Biochemist: The target is an excisionase-family DNA binding domain from Cetobacterium: MKKSFIKEHLGGKNDLITVAELSDALLISKKTVYRMIKNNKVDSIKLGGYYAIKTSSAKKLIKGGI

The starting binder is a nanobody: EVQLVESGGGLVQPGGSLRLSCAASGFTDPWVYVGWFRQAPGQEREFVALIVIKVDFLDYEDSAKGRFTISRDNAKNTVYLQMNSLKPEDTGVYFCAALTYSSRTGRFSLYWGQGTQVTVSS

Computed backbone of the complex, before any changes:
């Protein structure tokens, strides 16, 4: 279910994900996602009344190890 | 085995300070975020603060801004929450949480500590 979301959307052909999709994938609030957008921590575009997040930018949240 | 262990809770007067620690061990997958949540009696667990690791983004619940500071010490594999200007409404059990991602399975995993009690009362 949501555990495989990153593999399906970030590893596939989709260039964009929604704020709701990222919020669900990371188990964080939409408010936190919007604050990341506001602080330029992920790249986004406006699609009418919604923000969409560039998949390449979202992948940076999970790359590398501790 | 993966563990998160909180410490540093206690009884403090309004206006006082506490520093919570979250010691992590056994993690083999990279962290996406680590943070603090709290739960008052009869309430839902609520977000307090977190660090989104790879972009070094610190986020706080509105009531915590300006009073609380989240930080981490990578050498000690420990996450801290410095809590200043404490109020009775800050009372609750504080939990450390970390979200990991496995590139091998494509899966996220959310881990919780057992919690540490913070009581703010005169």
């Amino acid at each position: 279910m949501k555990k495989s979301f990153i593999k399906e959307h970030l590893g596939g052909k989709n260039d964009l994900i929604t704020v709701a999709e990222l919020s669900d994938a990371l188990l964080i609030s939409k408010k936190t996602v919007y604050r990341m957008i506001k602080n330029n921590k992920v790249d986004s575009i406006k699609l009418g009344g919604y923000y969409a997040i560039k998949t390449s930018s979202a992948k940076k949240l999970i790359k590398g190890g501790i | 085995e993966v563990q998160l262990v909180e410490s540093g809770g206690g009884l403090v007067q309004p206006g006082g300070s506490l520093r919570l620690s979250c010691a992590a061990s056994g993690f083999t997958d990279p962290w996406v975020y680590v943070g603090w949540f709290r739960q008052a009696p009869g309430q839902e667990r609520e977000f307090v603060a977190l660090i989104v690791i790879k972009v070094d983004f610190l986020d706080y619940e509105d009531s915590a801004k300006g009073r609380f500071t989240i930080s981490r010490d990578n050498a000690k594999n420990t996450v801290y929450l410095q809590m200043n200007s404490l109020k009775p409404e800050d009372t609750g059990v504080y939990f450390c949480a970390a979200l990991t991602y496995s590139s091998r399975t494509g899966r996220f995993s959310l881990y919780w500590g057992q919690g540490t009690q913070v009581t703010v009362s005169s």

Numbering each chain sequentially, without an antibody scheme, where do they meet?

Structural biologist: The nanobody's CDR1 lies against target residues Leu26 to Ile28 and the target's tail, Gly64 to Ile66. CDR2 covers the target helix carrying Thr32, Arg35, Met36 and Asn39, plus Lys41 and Leu61. CDR3 meets the target's hydrophobic Ile6, Leu26, Leu27 and Ile62. All structures and binding effects here are computed predictions, not experimental measurements.

Biochemist: Round one is D56S in CDR2, where Asp56 grazes target Lys41. Does it reduce predicted binding?

Structural biologist: No, predicted binding holds, although the variant's pose is uncertain, so contacts cannot explain why. The starting design remains the reference, meaning the best so far, on which each substitution is made.

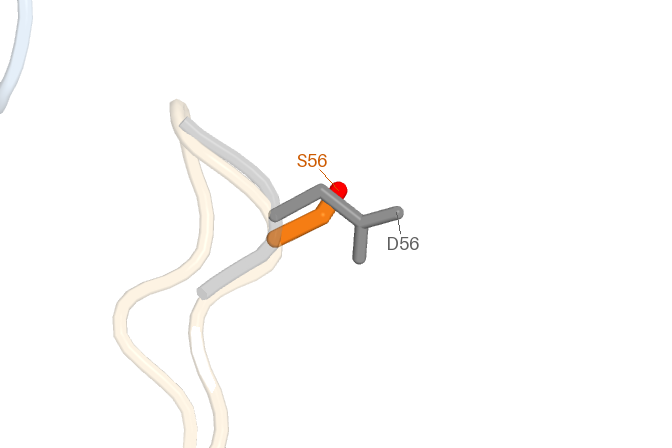
D56S, with no target residue near enough to draw; close-ups show the old side chain in gray, the new in orange and target residues in blue. Here and below, any dashes link polar atoms that lie close in one sampled model; the discussion ignores those that don't recur across predictions.

Biochemist: CDR3's Phe108 rests against target Ile6, Ala25, Leu26 and Ile62. If F108V were the only difference, would binding remain the same?

Structural biologist: No, it is predicted to increase, and F108V joins the reference. Valine keeps target Ile6 and meets Ser4 and Leu27. Elsewhere, binder Val32 gains target Leu26, while binder Tyr33 and Lys54 lose hydrogen bonds to the target backbone at Leu26 and Lys63, respectively. A smaller hydrophobic group may let the loops settle differently.

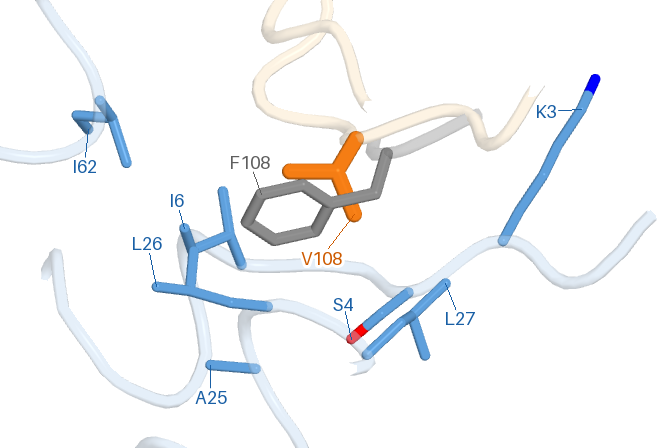
F108V with target Ser4, Ile6, Ala25, Leu26, Leu27 and Ile62.

Biochemist: Leu99 in CDR3 touches target Leu26 and Leu27. Frankly, is L99E bad news?

Structural biologist: Yes, predicted binding suffers greatly, and no reliable pose emerges. Burying a carboxylate against leucines probably strips away its water without offering a partner.

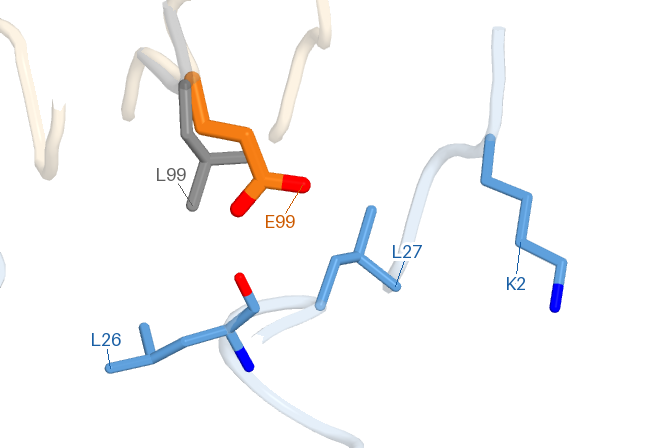
L99E laid onto the reference pose, with target Lys2, Leu26 and Leu27.

Biochemist: CDR2's Lys54 now lies against target Lys60 and Leu61. Weaker or stronger with K54A?

Structural biologist: Stronger in the model, so K54A is carried forward. Alanine retains the contact with target Leu61. A methyl group seems sufficient, and removing a positive charge beside target Lys60 may help.

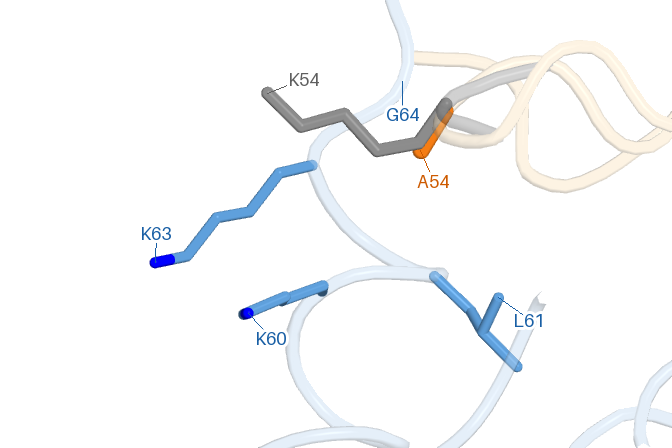
K54A with target Lys60, Leu61, Lys63 and Gly64.

Biochemist: Asp59 in CDR2 hydrogen-bonds to target Thr32 and forms a salt bridge with Arg35. Would the D59Y variant bind less well than the reference?

Structural biologist: Yes, far less well by prediction, with no dependable pose. Tyrosine cannot replace the salt bridge and is probably too bulky to preserve the hydrogen bond.

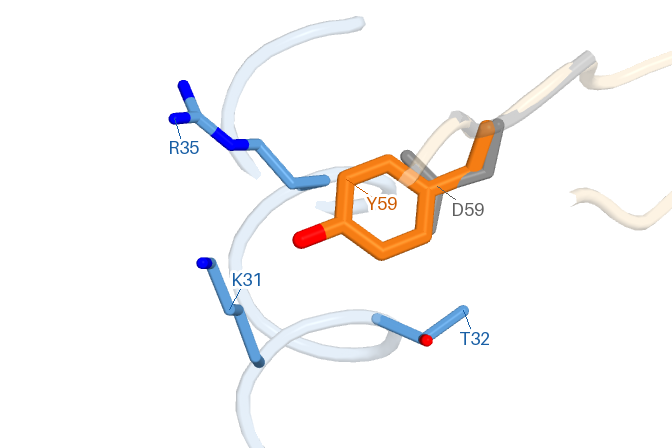
D59Y with target Lys31, Thr32 and Arg35.

Biochemist: CDR2's Phe57 nestles among target Arg35, Met36, Asn39 and Lys41. Does F57D reduce binding?

Structural biologist: Yes, it sharply reduces computed binding and leaves the placement uncertain. Despite the nearby positive charges, this patch apparently wants a broad nonpolar surface against the methionine and the carbon stems of arginine and lysine.

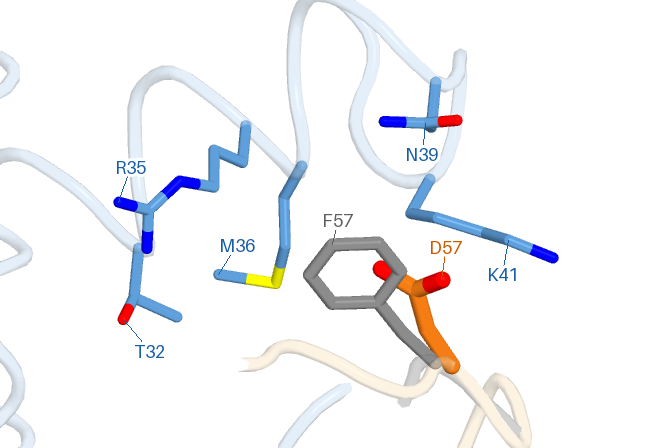
F57D laid onto the reference pose, with target Arg35, Met36, Asn39 and Lys41.

Biochemist: Ser103 in CDR3 has no consistent target contact. With S103D as the only difference, would binding stay the same?

Structural biologist: Yes, it is expected to stay about the same, so the reference stands. Aspartate finds no lasting partner either, and presumably faces water.

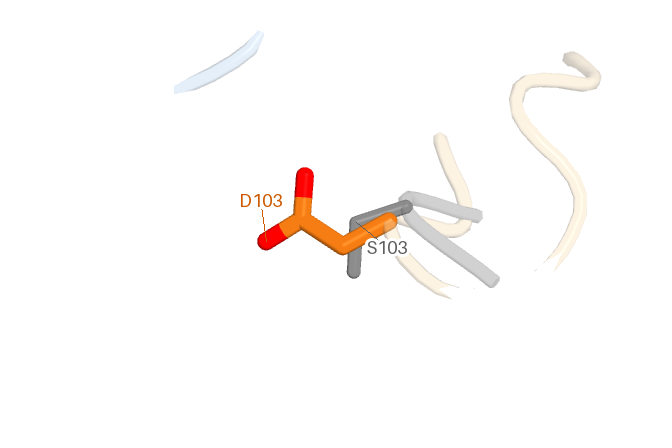
S103D, with no target residue near enough to draw.

Biochemist: CDR3's Arg107 leans on target Phe5. Is reversing its charge with R107E bad news?

Structural biologist: No, the prediction is neutral, and arginine stays. Glutamate only brushes target Lys3 and Ser4, suggesting that neither charge contributes much here.

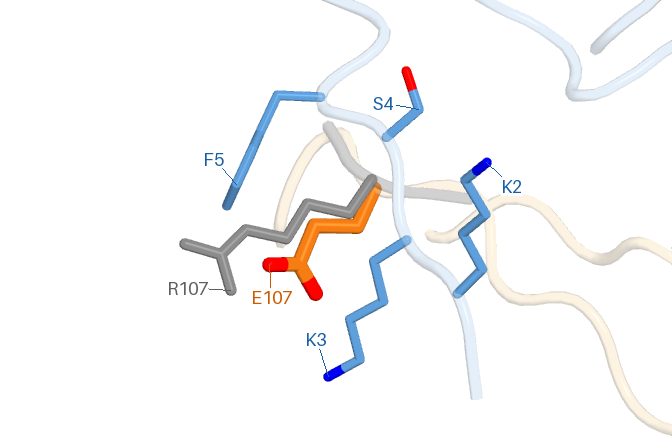
R107E with target Lys2, Lys3, Ser4 and Phe5.

Biochemist: Tyr101 in CDR3 covers target Ile6 and Ile62. Weaker or stronger with Y101R?

Structural biologist: Much weaker in the prediction, without a trustworthy pose. The aromatic ring likely shields those isoleucines in a way that flexible, charged arginine cannot.

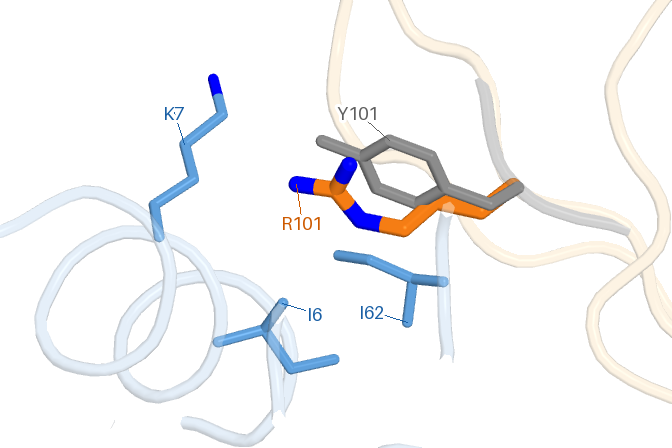
Y101R with target Ile6, Lys7 and Ile62.

Biochemist: CDR1's Asp29 just reaches target Ile66. Would the D29S variant bind less well?

Structural biologist: No, it is modelled to bind about as well, leaving the reference unchanged. Serine makes the same glancing contact, so the charge seems dispensable.

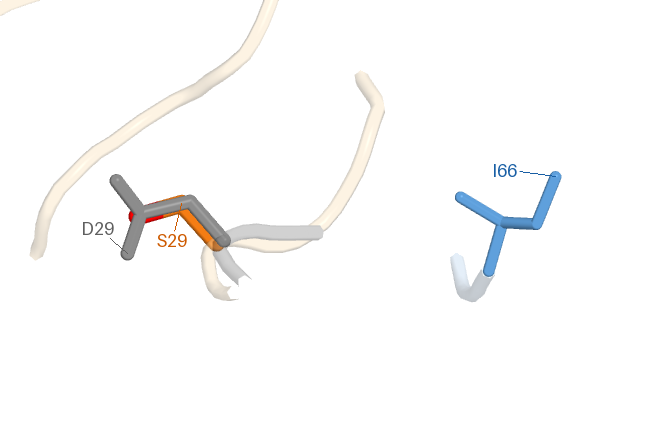
D29S with target Ile66.

Biochemist: Back to binder Phe57, amid target Arg35, Met36, Asn39 and Lys41. Does F57R reduce binding?

Structural biologist: Yes, predicted binding drops steeply, and the pose is unresolved. Arginine may repel its positive neighbours, but aspartate also fares badly, so losing the nonpolar ring is the likelier shared cause.

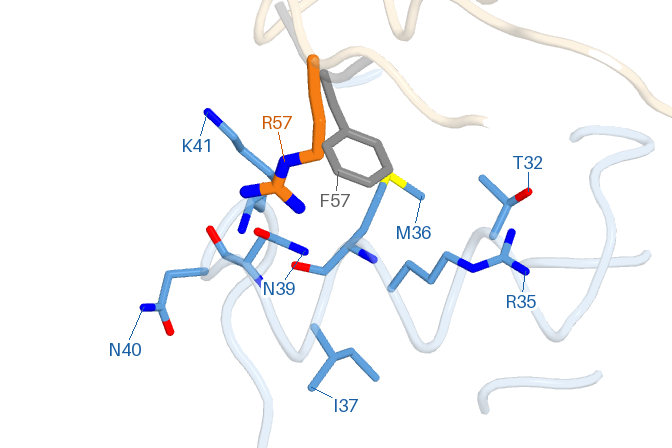
F57R laid onto the reference pose, with target Arg35, Met36, Asn39 and Lys41.

Biochemist: Trp31 in CDR1 skims target Gly64 and Gly65. If W31V were the only change, would binding remain the same?

Structural biologist: Yes, roughly the same by prediction, so it is not adopted. Valine touches target Ile66 and forms a backbone-to-backbone hydrogen bond with Gly64. Other contacts shift: binder Leu50 gains target Thr32, for example, while binder Val52 loses target Met36. The gains and losses may cancel.

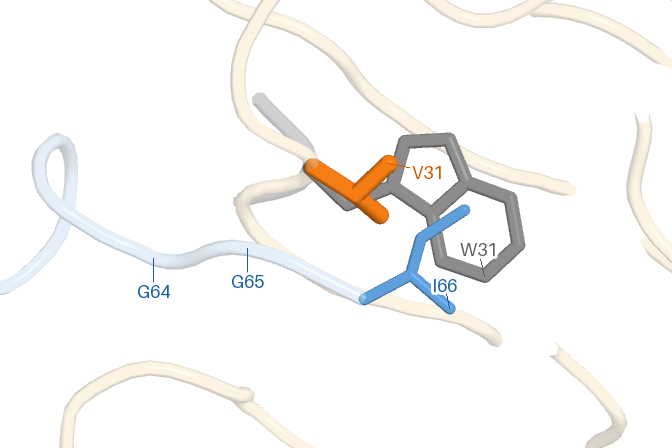
W31V with target Gly64, Gly65 and Ile66.

Biochemist: CDR1's Pro30 lightly touches target Ile62 and Gly64 to Ile66. Is P30Q bad news?

Structural biologist: Yes, modelled binding suffers. Glutamine only grazes target Gly64. Binder Val108 and Leu110 gain backbone hydrogen bonds to target Ser4 and Lys2, but binder Arg107 approaches the like-charged target Lys3. These mixed changes give no clear explanation; proline's rigidity may help shape CDR1.

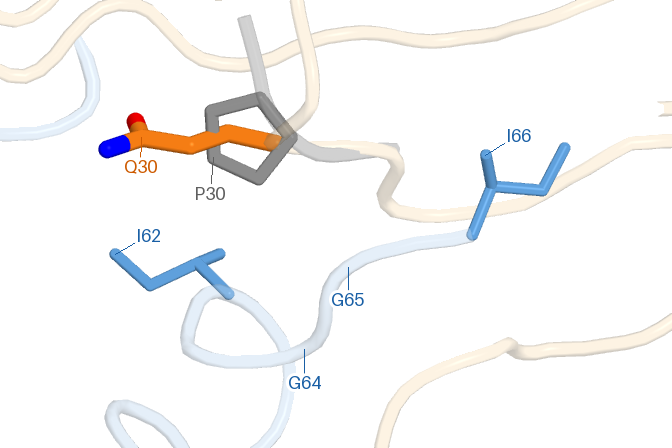
P30Q with target Ile62, Gly64, Gly65 and Ile66.

Biochemist: Tyr33 in CDR1 sits against target Ile28 and hydrogen-bonds to the backbone of target Leu27. Weaker or stronger with Y33F?

Structural biologist: Far weaker, the model predicts, with no convincing pose. Only the hydroxyl is removed, which suggests that its hydrogen bond anchors the binder.

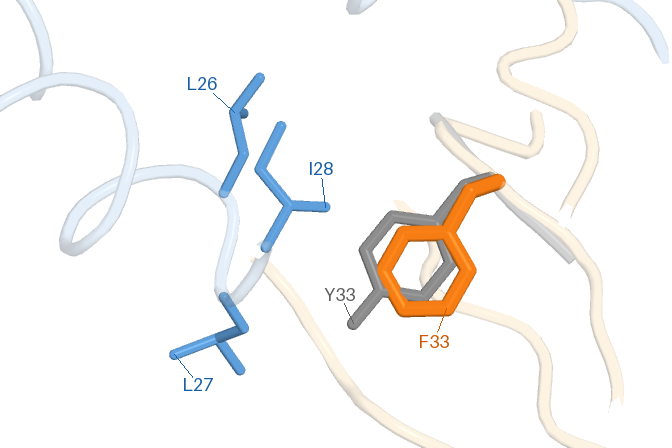
Y33F with target Leu26, Leu27 and Ile28.

Biochemist: Binder Ser103 still lacks a regular target partner. Would the S103G variant bind less well?

Structural biologist: No, about as well in the model, and serine stays. Glycine, like aspartate, makes no persistent contact, so this position appears tolerant.

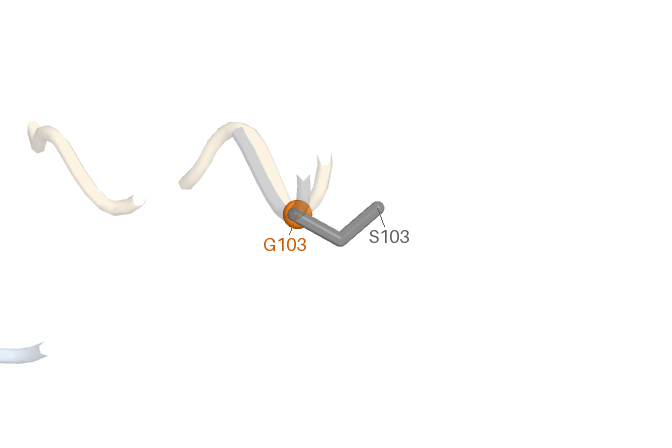
S103G, with no target residue near enough to draw.

Biochemist: CDR3's Leu110 only brushes target Leu27. Does L110D reduce binding?

Structural biologist: Yes, it reduces predicted binding, and aspartate has no stable target contact. Losing so light a touch hardly explains the result; a charge may be unwelcome beside the hydrophobic patch, or may disturb the loop.

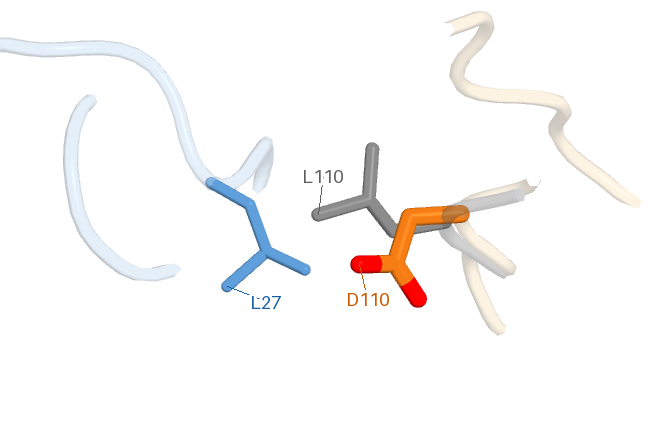
L110D with target Leu27.

Biochemist: Gly106 in CDR3 shares a backbone-to-backbone hydrogen bond with target Ile6. With G106S alone, would binding remain the same?

Structural biologist: Yes, computed binding is about level, so glycine stays. Serine loses that bond and merely skims target Lys3 and Ile6, suggesting the bond is not essential.

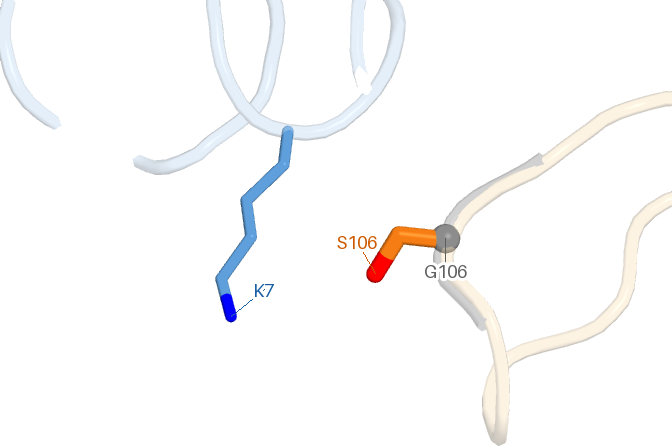
G106S with target Lys7.

Biochemist: Returning to binder Leu99, against target Leu26 and Leu27, is L99A bad news?

Structural biologist: No, good news: predicted binding rises, and L99A enters the reference. Alanine scarcely reaches target Leu26, but binder Val108 now contacts that leucine, and binder Tyr33 settles against target Leu27. The salt bridge from framework Asp62 to target Arg35 is lost. A small nonpolar residue may let its neighbours close in, without the burial cost of glutamate.

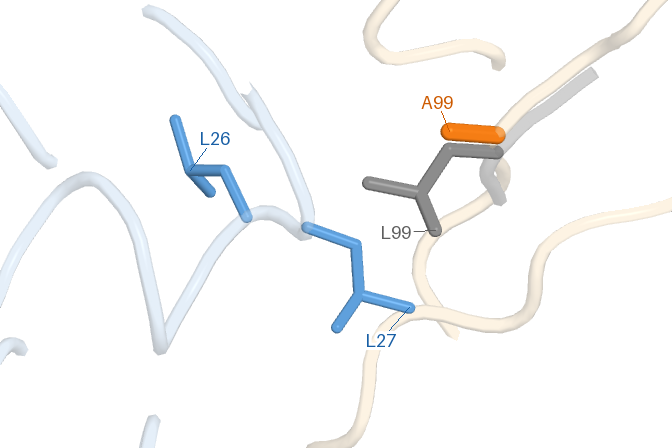
L99A with target Leu26 and Leu27.

Biochemist: Binder Phe57 still lies among target Arg35, Met36, Asn39 and Lys41. Weaker or stronger with F57V?

Structural biologist: Much weaker by prediction, with no reliable placement. Being hydrophobic is apparently not enough: valine probably lacks the reach and flat face to span this patch.

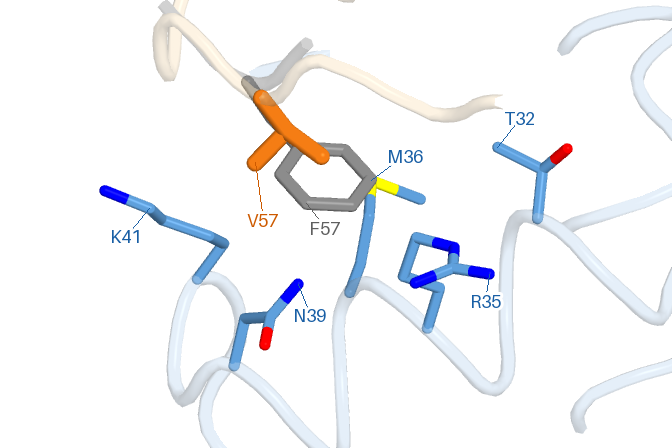
F57V with target Thr32, Arg35, Met36, Asn39 and Lys41.

Biochemist: Which design comes out best overall?

Structural biologist: The one carrying F108V, K54A and L99A, which has a confidently modelled interface and is predicted to bind far better than the start: EVQLVESGGGLVQPGGSLRLSCAASGFTDPWVYVGWFRQAPGQEREFVALIVIAVDFLDYEDSAKGRFTISRDNAKNTVYLQMNSLKPEDTGVYFCAAATYSSRTGRVSLYWGQGTQVTVSS

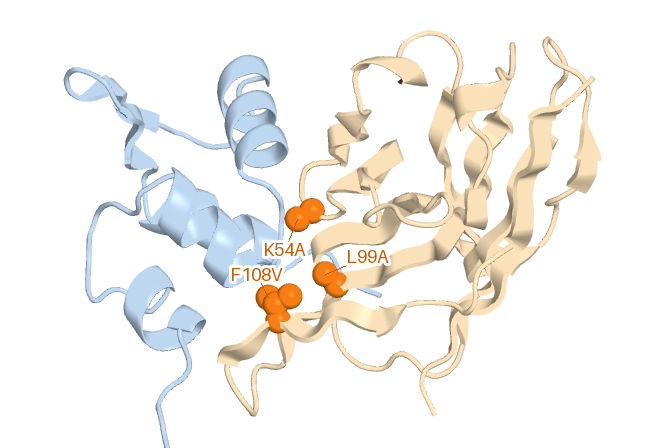
The whole final complex, with the target pale blue, the binder pale orange and the side chains changed by K54A, L99A and F108V as orange spheres.

Biochemist: So what does this target want from a binder?

Structural biologist: The predictions favor keeping binder Tyr33, Phe57, Asp59 and Tyr101 as anchors. Position 33 needs its hydroxyl for the backbone of target Leu27, and 57 an aromatic ring across target Arg35, Met36, Asn39 and Lys41. Position 59 suits a short carboxylate for target Thr32 and Arg35, and 101 a ring over target Ile6 and Ile62.

Around those anchors, the predictions favor small nonpolar binder residues: alanine at 54 and 99, and valine at 108. They also favor retaining binder Pro30 and Leu110, while positions 29, 31, 56, 103, 106 and 107 show little predicted response to the substitutions tried. They argue against trimming the anchors, placing charges against the target's leucines and isoleucines, or assuming that an acidic residue will help simply because a target lysine is nearby.